The target is region 4 of Sigma-70 from Blautia.

Target sequence: MPHGSGGGDLSGYAARMDELERKIIKARYKRIQILKEIRDHIERMEDENEKDVLVYRYIRNMKWEDIAVKMNYRRQHVLRIHGKALINFKM

Starting antibody Fv, numbered sequentially along each chain: VH: DVQLVESGGGLVQPGGSRKLSCAASGFSIDEYYMHWVRQAPEMGLEWVAYITGYLNVIYYGDTVKGRFTISRDNPKNTLFLQMTSLRSEDTAMYYCARESNDPGGPYDALDYWGQGTSVTVSS VL: NIMLTQSPSSLAVSAGERVTMSCKSTQSLYSRWIGYYILAWYQQKPGQSPKLLIYWASIRASGVPDRFTGSGSGTDFTLTINSVQPEDLAVYYCHQDKRTHTFGGGTKLEIK

All structures and binding outcomes described here come from computational prediction, not from measurement.

## Trial 1: heavy-chain Y33W/Y107W

If heavy-chain Y33W/Y107W is made, binding is likely to be poorer than for the template, the best design so far and at this point the starting Fv. Heavy-chain Y33, in CDR-H1, packs against target E37 and D40 and hydrogen-bonds to D40, while Y107, in CDR-H3, rests against target K36. The variant cannot be placed reliably. Tryptophan is bulkier and lacks the hydroxyl, which may matter near D40, but the two edits cannot be judged separately.

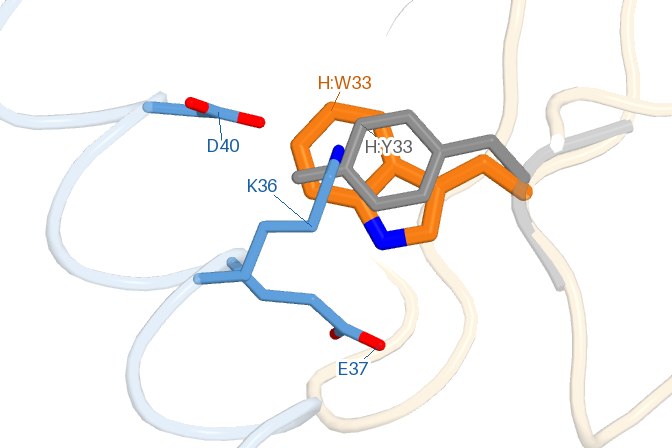
Heavy-chain Y33W laid onto the template's pose near target K36, E37 and D40, with the old side chain gray, the new one orange and target residues blue. Only one of the repeated predictions is pictured each time, with dashes for its possible hydrogen bonds; a bond that most other predictions lack is treated as absent in the text.

## Trial 2: heavy-chain Y54P, light-chain W33F

Following heavy-chain Y54P and light-chain W33F, predicted binding is much weaker. Heavy-chain Y54, in CDR-H2, covers target K30, Q33, I34 and E37, and its backbone hydrogen-bonds to E37. Light-chain W33, in CDR-L1, lies against target R39, E43, K51 and V55. No dependable pose emerges for the variant. Proline removes both an aromatic ring and a backbone NH, and phenylalanine offers a smaller ring with no polar group, so either could contribute.

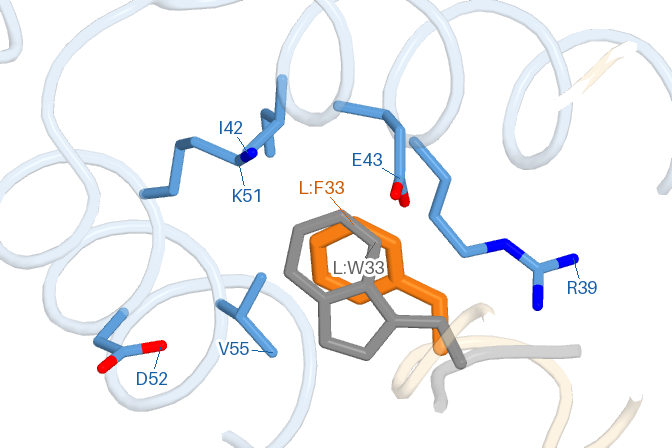
Light-chain W33F with target R39, I42, E43, K51, D52 and V55.

## Trial 3: heavy-chain N101D

With heavy-chain N101D, binding is expected to decrease relative to the template. This CDR-H3 asparagine hydrogen-bonds to target Y29 and Q33 and packs against Q33. The variant's position is uncertain, so its contacts are unknown. Aspartate keeps the shape but loses a hydrogen-bond donor and adds negative charge to an already acidic loop, either of which may be unfavorable.

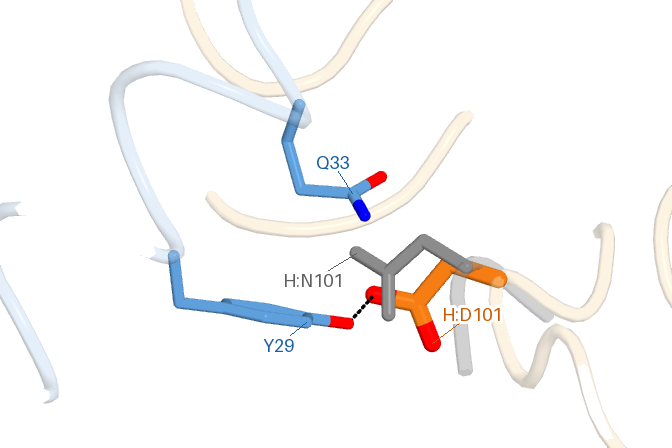
Heavy-chain N101D with target Y29 and Q33.

## Trial 4: heavy-chain N101D/Y107L

Here heavy-chain N101D/Y107L is examined, and predicted binding is greatly diminished. In the template, these residues meet target Y29, Q33 and K36, whereas the variant yields no trustworthy complex. The drop exceeds that for N101D alone, suggesting that leucine at 107 adds a penalty in this background, though its cause is unresolved.

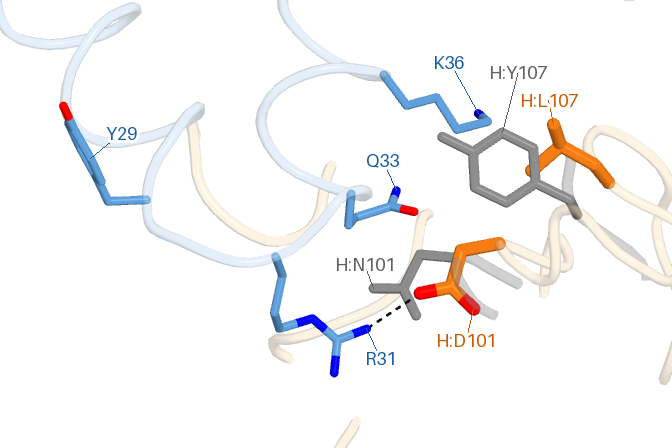
Heavy-chain N101D/Y107L with target Y29, R31, Q33 and K36.

## Trial 5: heavy-chain Y50E/L55K

The binder carrying heavy-chain Y50E/L55K is predicted to underperform the template. Both positions belong to CDR-H2. Y50 packs against and hydrogen-bonds to target R44, and L55 sits on target I34, E37, I38 and M91. Glutamate and lysine might seem to complement R44 and E37, yet no convincing binding mode is found. Placing a charge on the largely hydrophobic patch under L55 is a plausible cost, as is losing the Y50 ring.

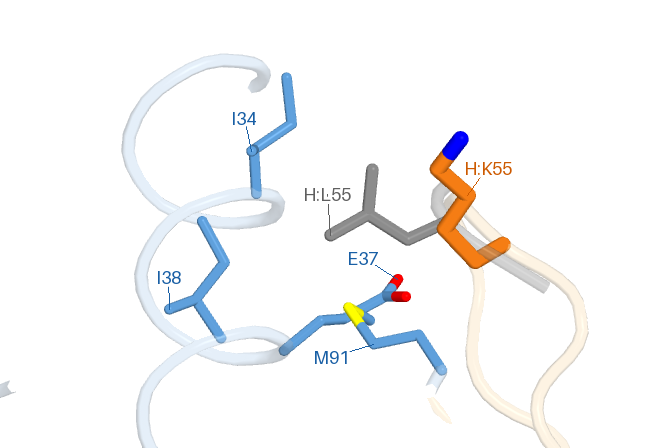
Heavy-chain L55K with target I34, E37, I38 and M91.

## Trial 6: light-chain W33Y

If light-chain W33Y is introduced, the predicted verdict is improvement. Tyrosine keeps the tryptophan's packing against target R39, E43, K51 and V55 and adds hydrogen bonds to the side chain and backbone of D52. Light-chain S31 and K98 also gain contacts with target E43. The site appears to suit a ring tipped with a hydroxyl, which the phenylalanine of trial 2 lacks. This variant becomes the template.

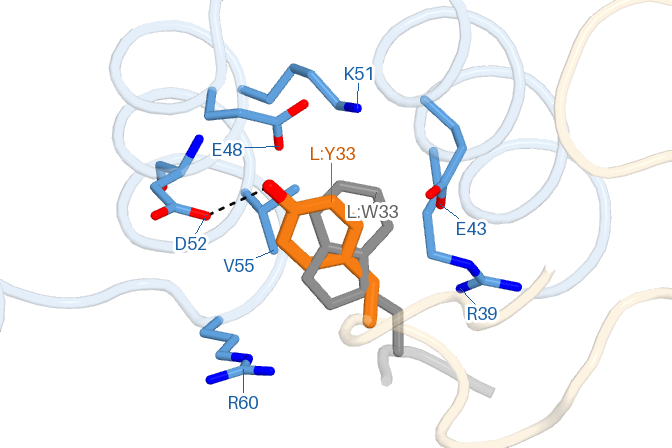
Light-chain W33Y with target R39, E43, E48, K51, D52, V55 and R60.

## Trial 7: heavy-chain Y107R/L110M

If heavy-chain Y107R/L110M is made, binding is likely to be better. In the current template, Y107 only grazes target K36, and L110, also in CDR-H3, has no persistent contact. Neither new side chain engages the target consistently, and packing is lost between heavy-chain N101 and target Q33 and between light-chain K98 and target E43. The contacts therefore do not explain the gain. Both edits are carried forward.

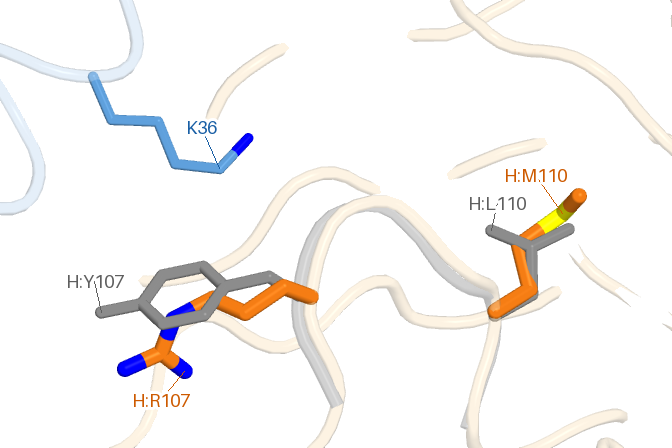
Heavy-chain Y107R/L110M with target K36.

## Trial 8: light-chain T100D

Following light-chain T100D, the binder is predicted to bind about as strongly as before. This CDR-L3 threonine only brushes target R44, whereas aspartate forms a salt bridge with it, and heavy-chain Y59 gains a hydrogen bond to the same arginine. The cost of stripping water from the charged groups may offset their attraction. The edit is not kept.

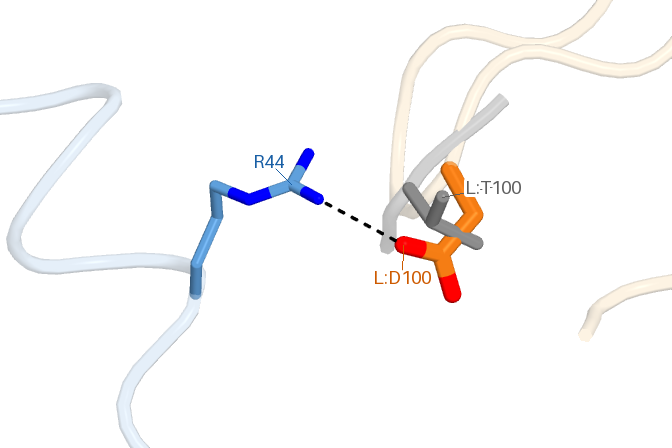
Light-chain T100D with target R44.

## Trial 9: light-chain R32Y

With light-chain R32Y, binding is expected to decrease. R32, in CDR-L1, forms salt bridges with target E48 and D52 and hydrogen-bonds to the E48 backbone. Tyrosine loses all of these and makes only marginal contact with target R60. Its neighbors also suffer: light-chain S31 loses its bond to target E43, and Y33 loses contact with target K51 and the D52 backbone. The arginine probably anchors this loop on an acidic patch.

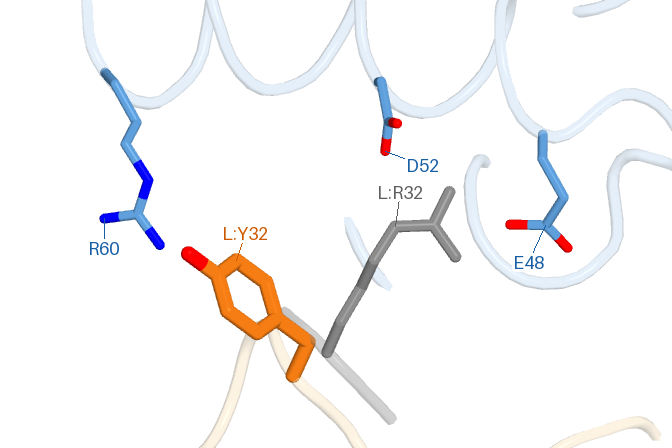
Light-chain R32Y with target E48, D52 and R60.

## Trial 10: light-chain I38Y/I59N

Here light-chain I38Y/I59N is examined, and predicted binding is enhanced. Neither isoleucine contacts the target steadily. Y38, in CDR-L1, now packs against and hydrogen-bonds to target E43, while N59, in CDR-L2, still makes no lasting contact. The gain comes although light-chain K98 and R99 lose salt bridges to target E43 and E46, respectively. The tyrosine's longer reach and hydroxyl offer the likelier explanation, but it is not tested alone. Both edits enter the template.

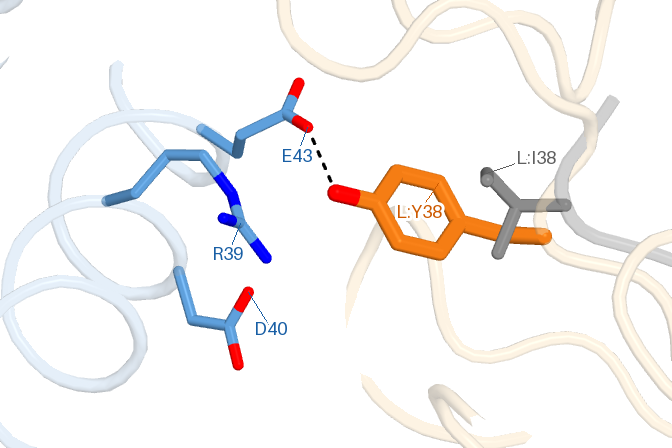
Light-chain I38Y with target R39, D40 and E43.

## Trial 11: heavy-chain N101D

The binder carrying heavy-chain N101D on the updated template is predicted to underperform it. N101 now packs against target K36, and aspartate does the same without forming a salt bridge. These contacts do not account for the decline. The result agrees with trial 3, hinting that the added charge is a liability even beside a lysine.

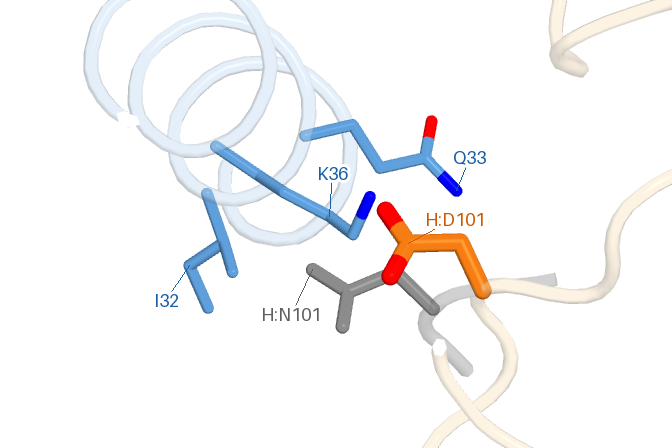
Heavy-chain N101D with target I32, Q33 and K36.

## Trial 12: heavy-chain D108E, light-chain Y38G

If heavy-chain D108E and light-chain Y38G are introduced, the predicted verdict is impairment. In CDR-H3, the longer glutamate keeps the salt bridge to target K36 and adds one to R39, while remaining near the like-charged D40. Glycine gives up the packing and hydrogen bond that light-chain Y38 makes with target E43. That loss may outweigh the new salt bridge, consistent with trial 10, although other contacts also shift and neither edit is isolated.

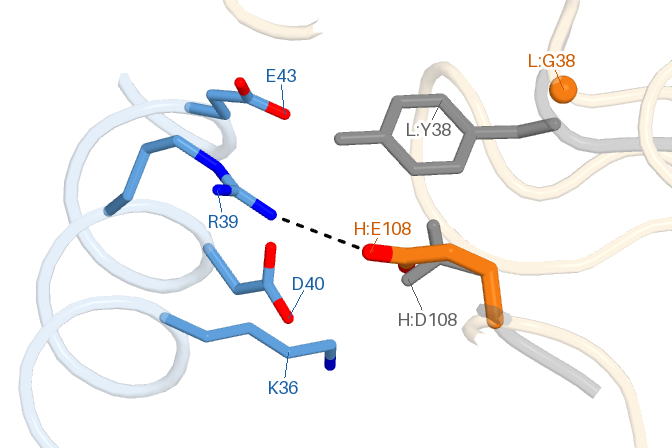
Heavy-chain D108E and light-chain Y38G with target K36, R39, D40 and E43.

## Trial 13: heavy-chain V57I

If heavy-chain V57I is made, binding is likely to be comparable. This CDR-H2 valine rests on target H41, and the slightly larger isoleucine also reaches E37 and M91. The extra packing appears to add little, and valine is retained.

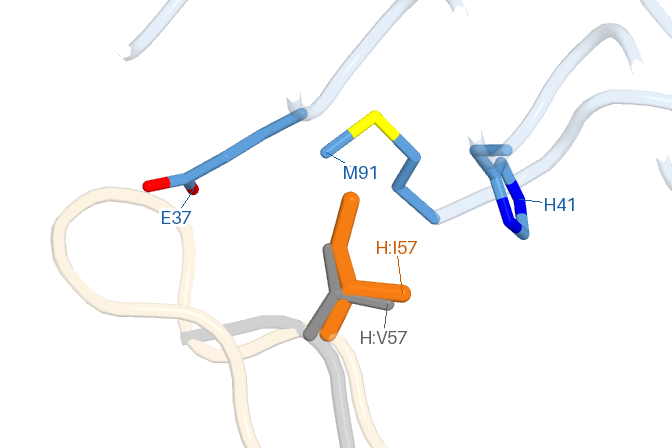
Heavy-chain V57I with target E37, H41 and M91.

## Trial 14: heavy-chain V57I/P103Y

Following heavy-chain V57I/P103Y, predicted binding is about as strong as before. Isoleucine contacts target H41 and M91. In CDR-H3, P103 packs against target Y29, but tyrosine finds no stable partner, and heavy-chain N101 moves from target K36 to Q33. Since V57I alone is neutral, the proline's contact seems dispensable. The template is unchanged.

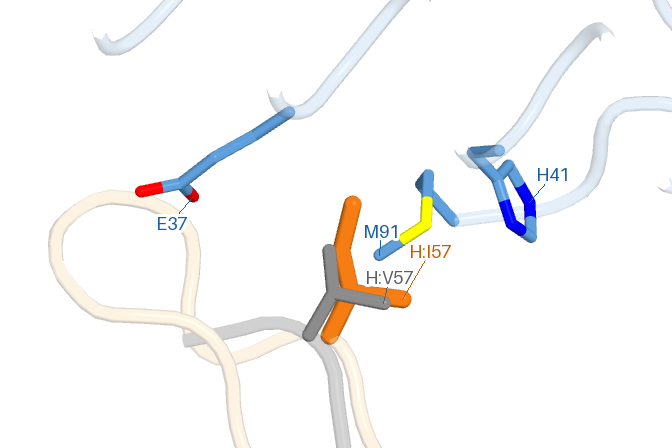
Heavy-chain V57I, from the V57I/P103Y variant, with target E37, H41 and M91.

## Trial 15: heavy-chain V57I, light-chain H101P

With heavy-chain V57I and light-chain H101P, binding is expected to stay level with the template. Isoleucine again extends the valine's packing from target H41 to E37 and M91. At light-chain position 101, in CDR-L3, histidine and proline both only skim target R44, which may explain the tolerance. Light-chain D97 gains a backbone hydrogen bond to R44, while R99 loses its bond to target M45. Neither edit is kept.

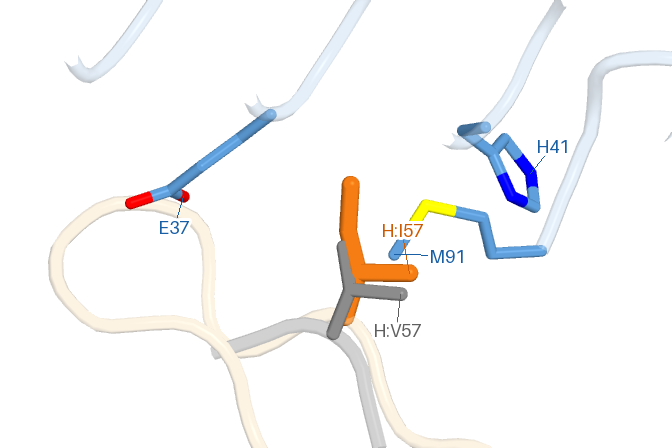
Heavy-chain V57I, from the variant also carrying light-chain H101P, with target E37, H41 and M91.

## Trial 16: heavy-chain D111A, light-chain R99G

Here heavy-chain D111A and light-chain R99G are examined, and predicted binding is essentially unaffected. Heavy-chain position 111, in CDR-H3, has no sustained target contact either way. Light-chain R99, in CDR-L3, hydrogen-bonds to the backbone of target M45 but lies near the like-charged K51. Glycine removes both interactions and bonds to target R44 through its backbone, so gains and losses may cancel. The template stands.

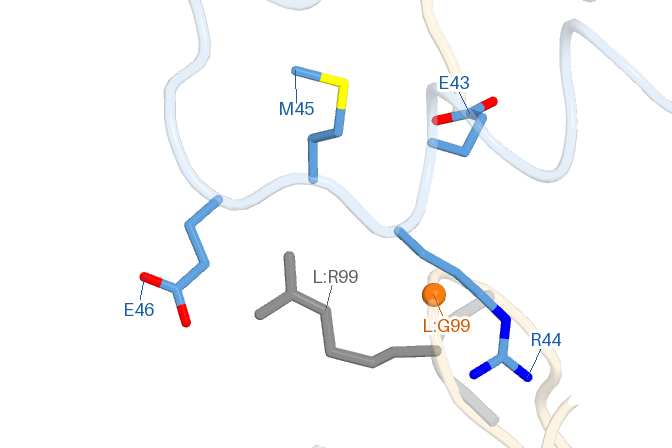
Light-chain R99G with target E43, R44, M45 and E46.

## Final design

The best design is the trial 10 variant, carrying heavy-chain Y107R/L110M and light-chain W33Y/I38Y/I59N. It is predicted to bind far better than the starting Fv, with moderate confidence in the modelled interface.

Final sequence: VH: DVQLVESGGGLVQPGGSRKLSCAASGFSIDEYYMHWVRQAPEMGLEWVAYITGYLNVIYYGDTVKGRFTISRDNPKNTLFLQMTSLRSEDTAMYYCARESNDPGGPRDAMDYWGQGTSVTVSS VL: NIMLTQSPSSLAVSAGERVTMSCKSTQSLYSRYIGYYYLAWYQQKPGQSPKLLIYWASNRASGVPDRFTGSGSGTDFTLTINSVQPEDLAVYYCHQDKRTHTFGGGTKLEIK

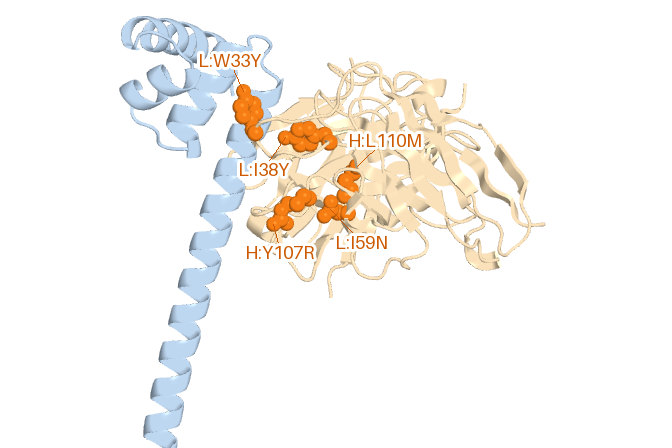
The final complex, with the target pale blue, the binder pale orange and side chains that differ from the start as orange spheres.

## What the predictions favor

On the light chain, the predictions favor CDR-L1 side chains that donate hydrogen bonds to the target's acidic residues: arginine at 32 for E48 and D52, tyrosine at 33 for D52 and packing on K51 and V55, and probably tyrosine at 38 for E43.

On the heavy chain, they favor keeping the CDR-H2 arrangement around target E37, which accepts hydrogen bonds from T52 and the backbone of G53, Y54 and L55. Aromatic Y54 and aliphatic L55 cover the surface around target I34 and I38. Heavy-chain Y33 and Y59 bond to target D40 and H41, and acidic E99 and D108 pair with target K36. These roles rest on modelled contacts and paired edits, not on single substitutions.

The clearest edits to avoid are heavy-chain N101D and light-chain R32Y. Proline at heavy-chain 54, charges at 50 and 55, tryptophan at 33 and 107, and leucine at 107 are suspect from combinations only, as are phenylalanine at light-chain 33 and glycine at 38. An extra salt bridge to target R44 or more bulk at heavy-chain 57 brings no clear predicted benefit.